The target was cytidine deaminase from a Bacteroidota bacterium.

Target sequence: MRHELRIVYEELLPEELEEEDKRLLKAAKAAAAHAYAPYSGFPVGAAVRLTDGRIFTGNNQENAAFPSGLCAERTVLFYVGSQALMTEIDALAVFAPKSPTPVMPCGACRQVMHEYQSHAHRPWVLIFAGASKTVYRFIGVENLLPFAFLWRPS

Starting minibinder sequence: VKEIIIRFERKPRSSEESYRFLSRSRRELRRNGKADEFISNFLELLSMLEESGYSPEFVIIDRR

A model of the two together, with the target as the first chain:
């Protein structure tokens, strides 16, 4: 029996994004400027869009005890979840000004993204950006393979 | 639009075949501009499929 798995994404110039996604990325970029990242020196901003167009932002909040820190994605996602709005999320953008390539979420953040998207009405639009000329656009957290697939139940 | 399509069927590989396949796969992903973290995790996915008795292959499609 043959099986197939597809990973689909776009590498785009920022001007090729839809206008609503450009606004989302702009919000993530602005949020990165206020990150608390004294230990790594690596600020990250994140923005979430709801189906009604509202945008929420977050940024990484580091801690001298590293396990007490929180990434940008989780900062904004947990806030939106705390407002009982997780089902309304339809897009997430992440920006790291010091990343030479579009920044990709860590495994813990992907796990939270996977959990939250499972309650959404449709797959999220995902925008990842850095200091690079291009951005990545995914539709659905499942396209962040191999990271999502490497979650191994045993 | 970029796609990576992984096709696999139950057809175990020897350790030597797997080594050659994974080495080739790393070079192909690097040639296609994938970051080292992406490459590492993608190769781990392929290895998991091989450990389960599958013989994965993949193709990278770059449409504009």
């Amino acid at each position: 029996m043959r099986h197939e798995l597809r990973i689909v994404y776009e590498e785009l110039l920022p001007e090729e994004l839809e206008e609503e996604d450009k606004r989302l990325l702009k919000a993530a970029k602005a949020a990165a400027a206020h990150a608390y990242a004294p230990y790594s020196g690596f600020p990250v901003g994140a923005a979430v869009r709801l189906t009604d167009g509202r945008i929420f932002t977050g940024n990484n909040q580091e801690n001298a005890a590293f396990p007490s820190g929180l990434c940008a994605e989780r900062t904004v996602l947990f806030y939106v979840g705390s407002q009982a709005l997780m089902t309304e999320i339809d897009a997430l953008a992440v920006f790291a000004p010091k990343s030479p390539t579009p920044v990709m979420p860590c495994g813990a953040c992907r796990q939270v993204m996977h959990e939250y998207q499972s309650h959404a009405h449709r797959p999220w639009v995902l925008i990842f950006a850095g200091a690079s000329k291009t951005v990545y656009r995914f539709i659905g957290v499942e396209n962040l393979l191999p990271f999502a697939f490497l979650w191994r139940p045993s | 639009v970029k796609e990576i399509i992984i096709r696999f069927e139950r057809k175990p590989r020897s350790s030597e075949e797997s080594y050659r396949f994974l080495s080739r796969s790393r070079r192909e992903l690097r040639r296609n501009g994938k970051a080292d973290e992406f490459i590492s995790n993608f190769l781990e996915l392929l290895s998991m499929l091989e450990e389960s008795g599958y013989s994965p292959e993949f193709v990278i499609i770059d449409r504009r």

All structures and changes in binding described here were computed, not measured.

## Mutant 1: K2L and E44R

K2L with E44R scored far below the starting design, which remained the template. In the binder's first strand, Lys2 had shared a backbone hydrogen bond with target Tyr9 and a salt bridge with target Glu11. Binder Glu44, in the second helix, had no steady partner. Leucine cannot form a salt bridge, but the mutant could not be placed reliably, leaving the cause uncertain.

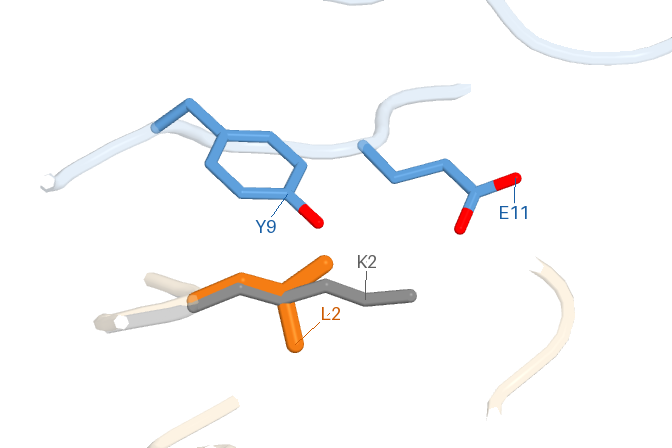
K2L beside target Tyr9 and Glu11, with the old side chain gray, the new one orange and target residues blue. Only one of the repeated predictions is pictured each time, with dashes for its possible hydrogen bonds; the text counts only contacts that most of the models share.

## Mutant 2: K34V

The loop change K34V was predicted to boost binding and entered the template. Lysine had hydrogen-bonded to target Tyr9, whereas valine only grazed Tyr9 and Tyr136. However, binder Ala35 gained contact with target Tyr136, and binder Phe38 with target Met104. The shorter side chain may have let its neighbors settle closer.

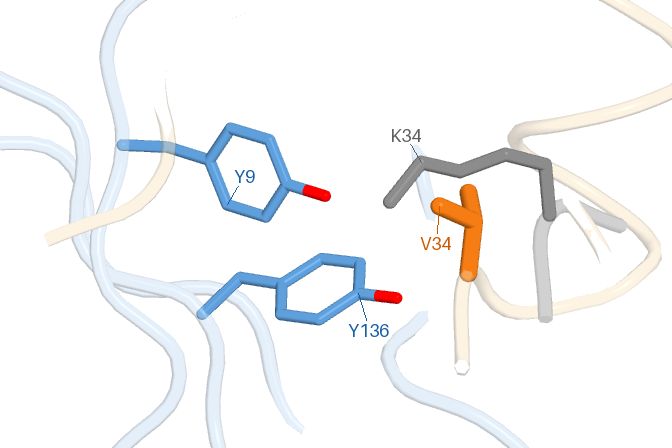
K34V near target Tyr9 and Tyr136.

## Mutant 3: V1G and E37G

Together, V1G and E37G were predicted to be neutral and were not adopted. At the binder's N-terminus, packing against target Glu10 gave way to a backbone hydrogen bond. In its second helix, Gly37 lost most of glutamate's contact with target Met104. Neither original side chain appeared essential.

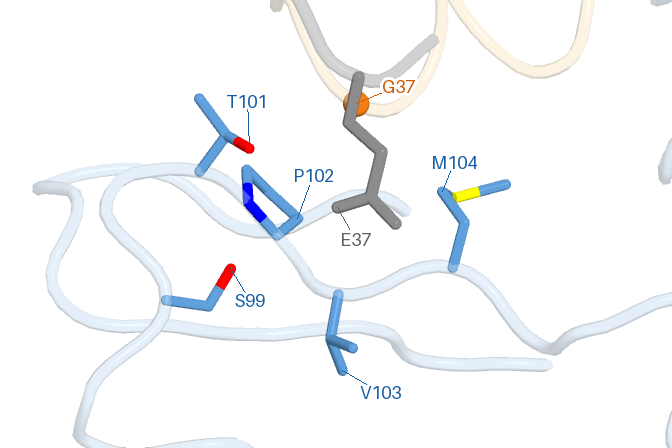
E37G near target Thr101, Val103 and Met104.

## Mutant 4: I5F and L45Y

I5F with L45Y was predicted to be strongly deleterious. Binder Ile5 had rested against target Glu4 and Arg6, while Leu45, in the binder's second helix, had brushed target Leu5 and Leu145. The aromatic replacements may have been too bulky, but no dependable complex emerged to show this.

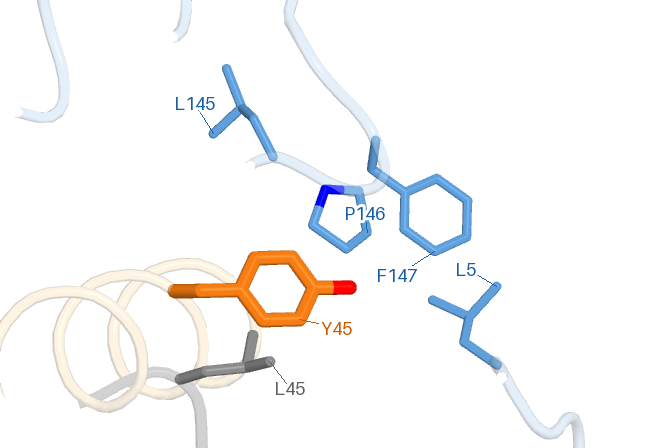
L45Y among target Leu5, Leu145, Pro146 and Phe147.

## Mutant 5: F8T and L49M

The mutant carrying F8T and L49M scored far below the template, and its position on the target was uncertain. Binder Phe8 had covered target His3 and Leu5, and binder Leu49 had met target Leu150. Threonine offers much less nonpolar surface than phenylalanine, a plausible cost that could not be separated from the helix change.

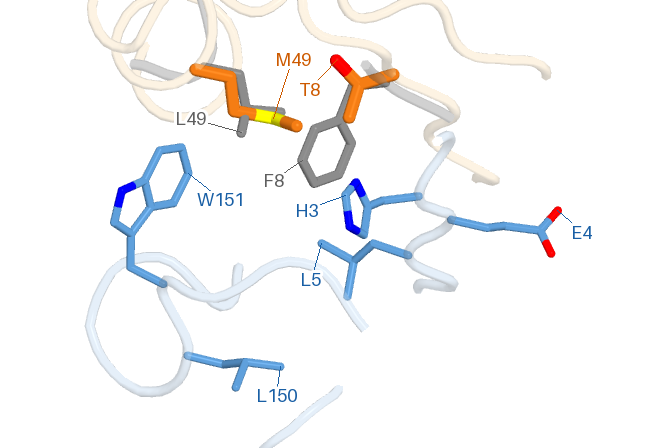
F8T and L49M with target His3, Leu5 and Leu150.

## Mutant 6: K2F and Y54Q

Combining K2F with Y54Q was predicted to diminish binding sharply, and gave no trustworthy bound structure. Tyr54, in the binder's second strand, had only skimmed target His3. Removing the charge that paired with target Glu11 was again a possible cause, though the tyrosine might have supported the binder's fold.

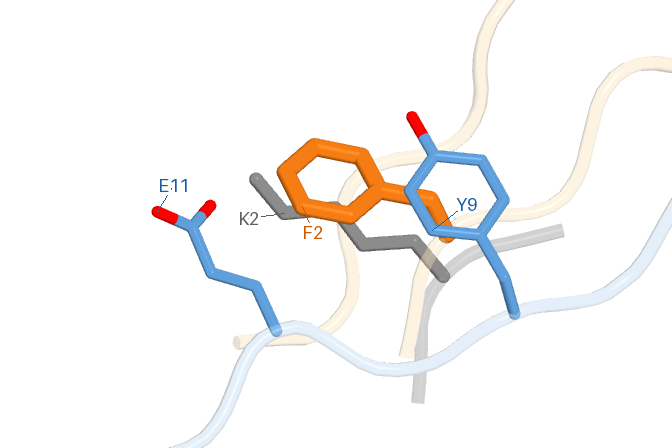
K2F beside target Tyr9 and Glu11.

## Mutant 7: F8Y

F8Y alone scored about level with the template, which stayed unchanged. Tyrosine preserved the backbone hydrogen bond to target His3 and the packing against His3 and Leu5, and also reached Glu4. Either aromatic ring seemed to suit this site.

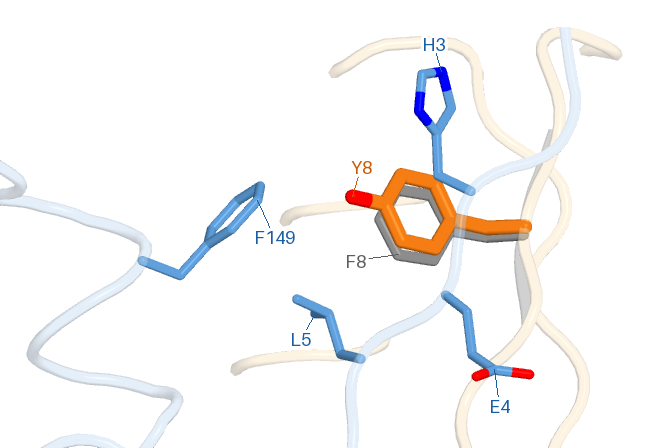
F8Y with target His3, Glu4, Leu5 and Phe149.

## Mutant 8: I4K and R64K

With I4K and R64K, the binder was predicted to bind far more weakly and could not be positioned with confidence. Its Ile4 had paired through the backbone with target Ile7. Its terminal Arg64 had hydrogen-bonded to the backbone of target Glu11 and formed a salt bridge with target Glu16. R64K conserved charge, so the likelier problem was I4K, which exchanged a strand-favoring hydrophobic residue for a charged one.

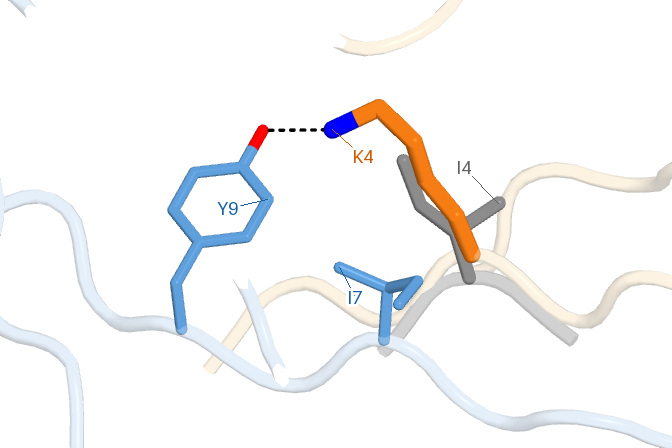
I4K near target Ile7 and Tyr9.

## Mutant 9: D36P and N41M

D36P and N41M, both in the second helix, were predicted to be beneficial together and were carried forward. Binder Asp36 had lacked a steady contact, whereas proline lay against target Thr101. Binder Asn41 had scarcely reached target Met104, whereas methionine engaged Met104, Arg110 and Leu144. A flexible nonpolar chain plausibly filled this patch better, and proline often suits the start of a helix, but neither change was tested alone.

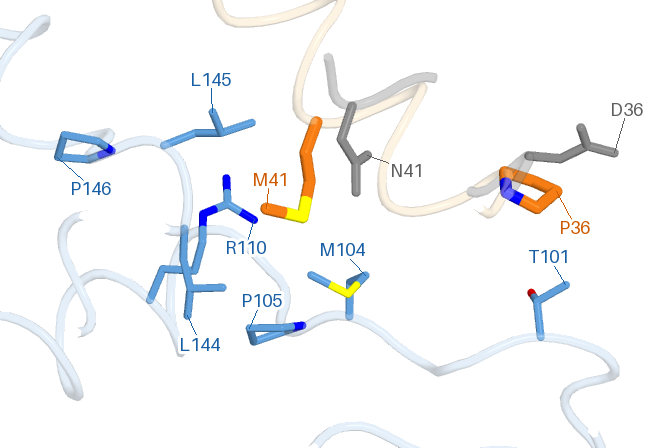
N41M and D36P with target Thr101, Met104, Arg110 and Leu144.

## Mutant 10: F8Y and E37G

The mutant combining F8Y and E37G was predicted to bind more tightly and became the template. Binder Tyr8 retained contact with target His3 and Leu5. Binder Gly37 gave up most packing against target Val103 and Met104, along with a hydrogen bond to the latter's backbone. Elsewhere, binder Phe38 reached target Ile7, while binder Glu9 lost its salt bridge to target Arg2.

These contacts did not readily explain the gain. Both changes had appeared in neutral mutants, so their effect may have depended on each other or on the newly altered helix.

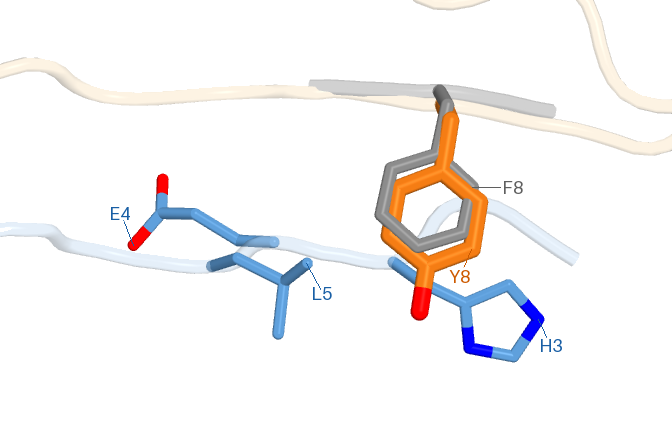
F8Y beside target His3, Glu4 and Leu5.

## Mutant 11: I6V and F42V

I6V with F42V scored above the template, and both were kept. Binder Val6 preserved isoleucine's backbone pairing and packing with target Leu5. In the binder's second helix, Val42 kept little of phenylalanine's contact with target Ile7, while in its first strand Arg7 gained packing against target Glu4. Smaller side chains may have helped strand and helix seat together, although the contacts did not establish this.

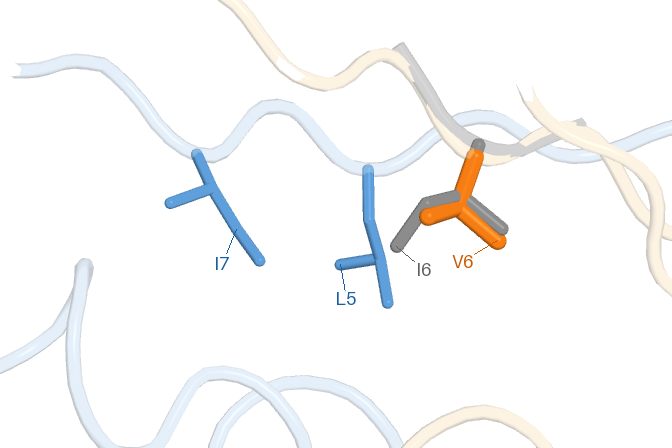
I6V near target Leu5 and Ile7.

## Mutant 12: K2W and A35M

K2W with A35M was predicted to diminish binding greatly. Tryptophan maintained the backbone bond and packing with target Tyr9 but lost the salt bridge to Glu11. In the binder's loop, Met35 kept alanine's contacts with target Thr101 and Tyr136 and added Pro102. Every replacement of binder Lys2 had fared badly, suggesting that its charge mattered, although each came with a second change.

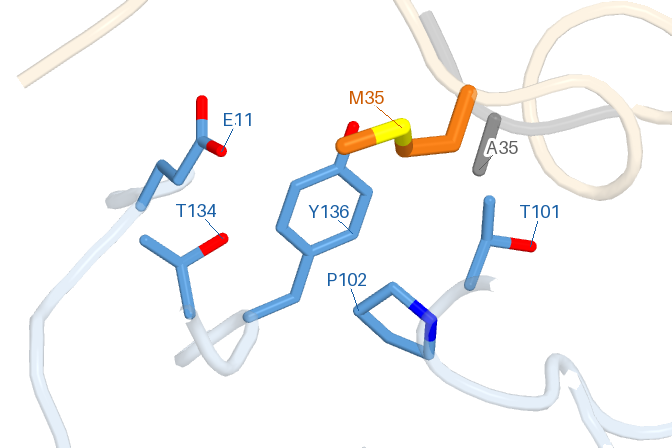
A35M among target Thr101, Pro102 and Tyr136.

## Mutant 13: V34I and G37F

The pair V34I and G37F scored far below the template. Binder Ile34 remained peripheral, just reaching target Tyr9, and binder Phe37 pressed against target Met104 as glycine had not. Despite some new contacts nearby, the binder's first strand lost its salt bridge to target Glu11 and some packing against target Tyr9 and Glu4. The added bulk may have shifted that strand.

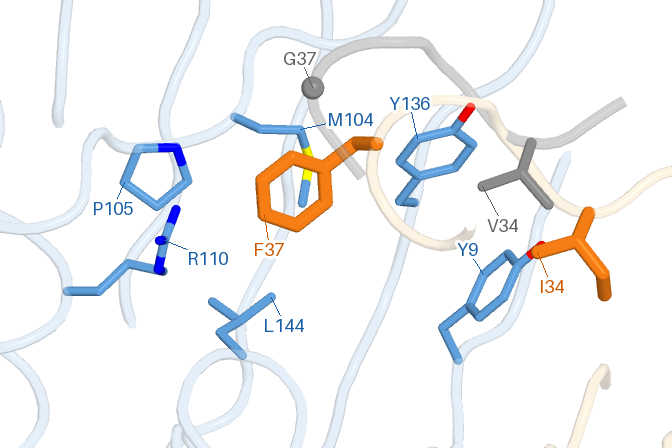
G37F and V34I with target Tyr9, Met104 and Tyr136.

## Mutant 14: V6A and Y8T

V6A with Y8T was predicted to be severely deleterious, and no reliable binding arrangement was found. Binder Val6 and Tyr8 had both leaned on target Leu5, with the tyrosine also covering target His3 and Glu4. Shrinking both probably removed too much packing from this end of the strand.

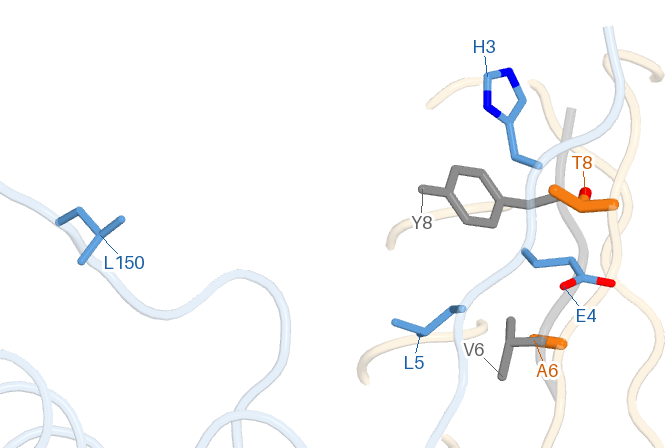
Y8T and V6A with target His3, Glu4 and Leu5.

## Mutant 15: V1G and V34L

V1G and V34L left predicted binding essentially unchanged and were not retained. Binder Gly1 lost most of valine's contact with target Glu10. Binder Leu34, like valine, made only glancing contact with target Tyr9 and Tyr136, consistent with a small direct role.

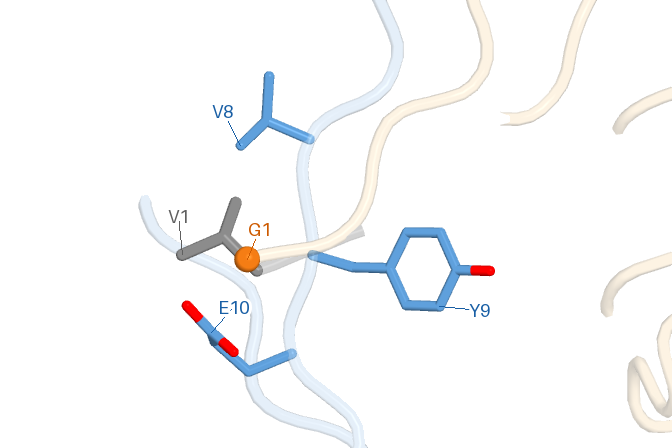
V1G near target Val8, Tyr9 and Glu10.

## Mutant 16: L45E and E57D

The mutant with L45E and E57D was predicted to bind more weakly. Binder Glu45 still met target Pro146 and Phe147 but lost leucine's contact with Leu5. In the binder's second strand, Asp57 lost only a faint contact with target Arg2. Placing a carboxylate in a hydrophobic patch was the more plausible cost.

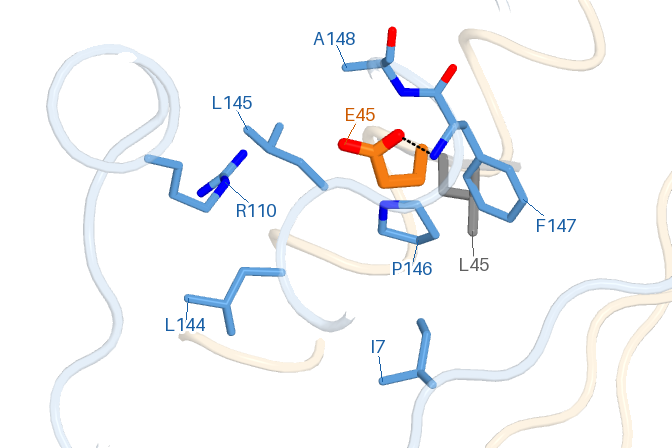
L45E near target Leu145, Pro146 and Phe147.

## What the predictions favored

The best design was mutant 11, which carried F8Y, I6V, K34V, D36P, E37G, N41M and F42V. It scored far above the starting design, and its interface was modelled with confidence.

Final sequence: VKEIIVRYERKPRSSEESYRFLSRSRRELRRNGVAPGFISMVLELLSMLEESGYSPEFVIIDRR

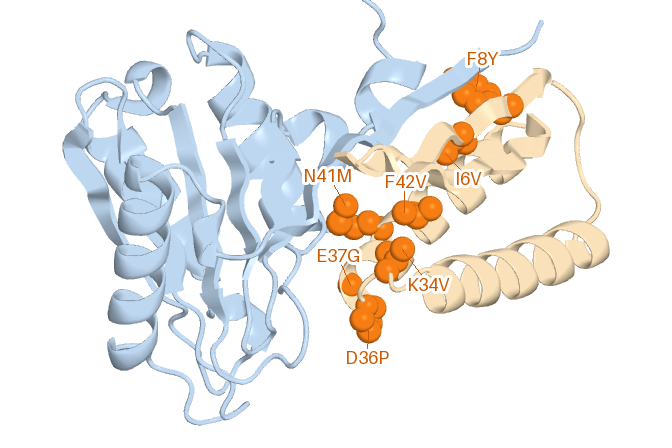
The final complex, with the target pale blue, the binder pale orange and side chains that differ from the start as orange spheres.

The predictions favored a binder strand whose positions 2, 4, 6 and 8 paired through the backbone with target Tyr9, Ile7, Leu5 and His3. The preferred side chains were lysine at 2, facing target Glu11, branched hydrophobic residues at 4 and 6, and an aromatic ring at 8. Binder Glu3 and Arg7 added salt bridges to target Arg6 and Glu4.

The binder's loop and second helix supplied a largely nonpolar face. Its Ala35 and Pro36 met target Thr101, and its Phe38 lay among target Ile7, Tyr9, Met104, Tyr136 and Phe138. Binder Met41 covered target Met104, Arg110 and Leu144, while binder Leu45 and Met48 met target Phe147. Binder Glu44 paired with target Arg110, and the best design had compact residues at 34, 37 and 42.

The predictions disfavored binders that lost the charge at 2, gained one at 4 or 45, had threonine at 8, or carried aromatic bulk at 37 or at 5 and 45 together. Each of these cautions was inferred from paired changes.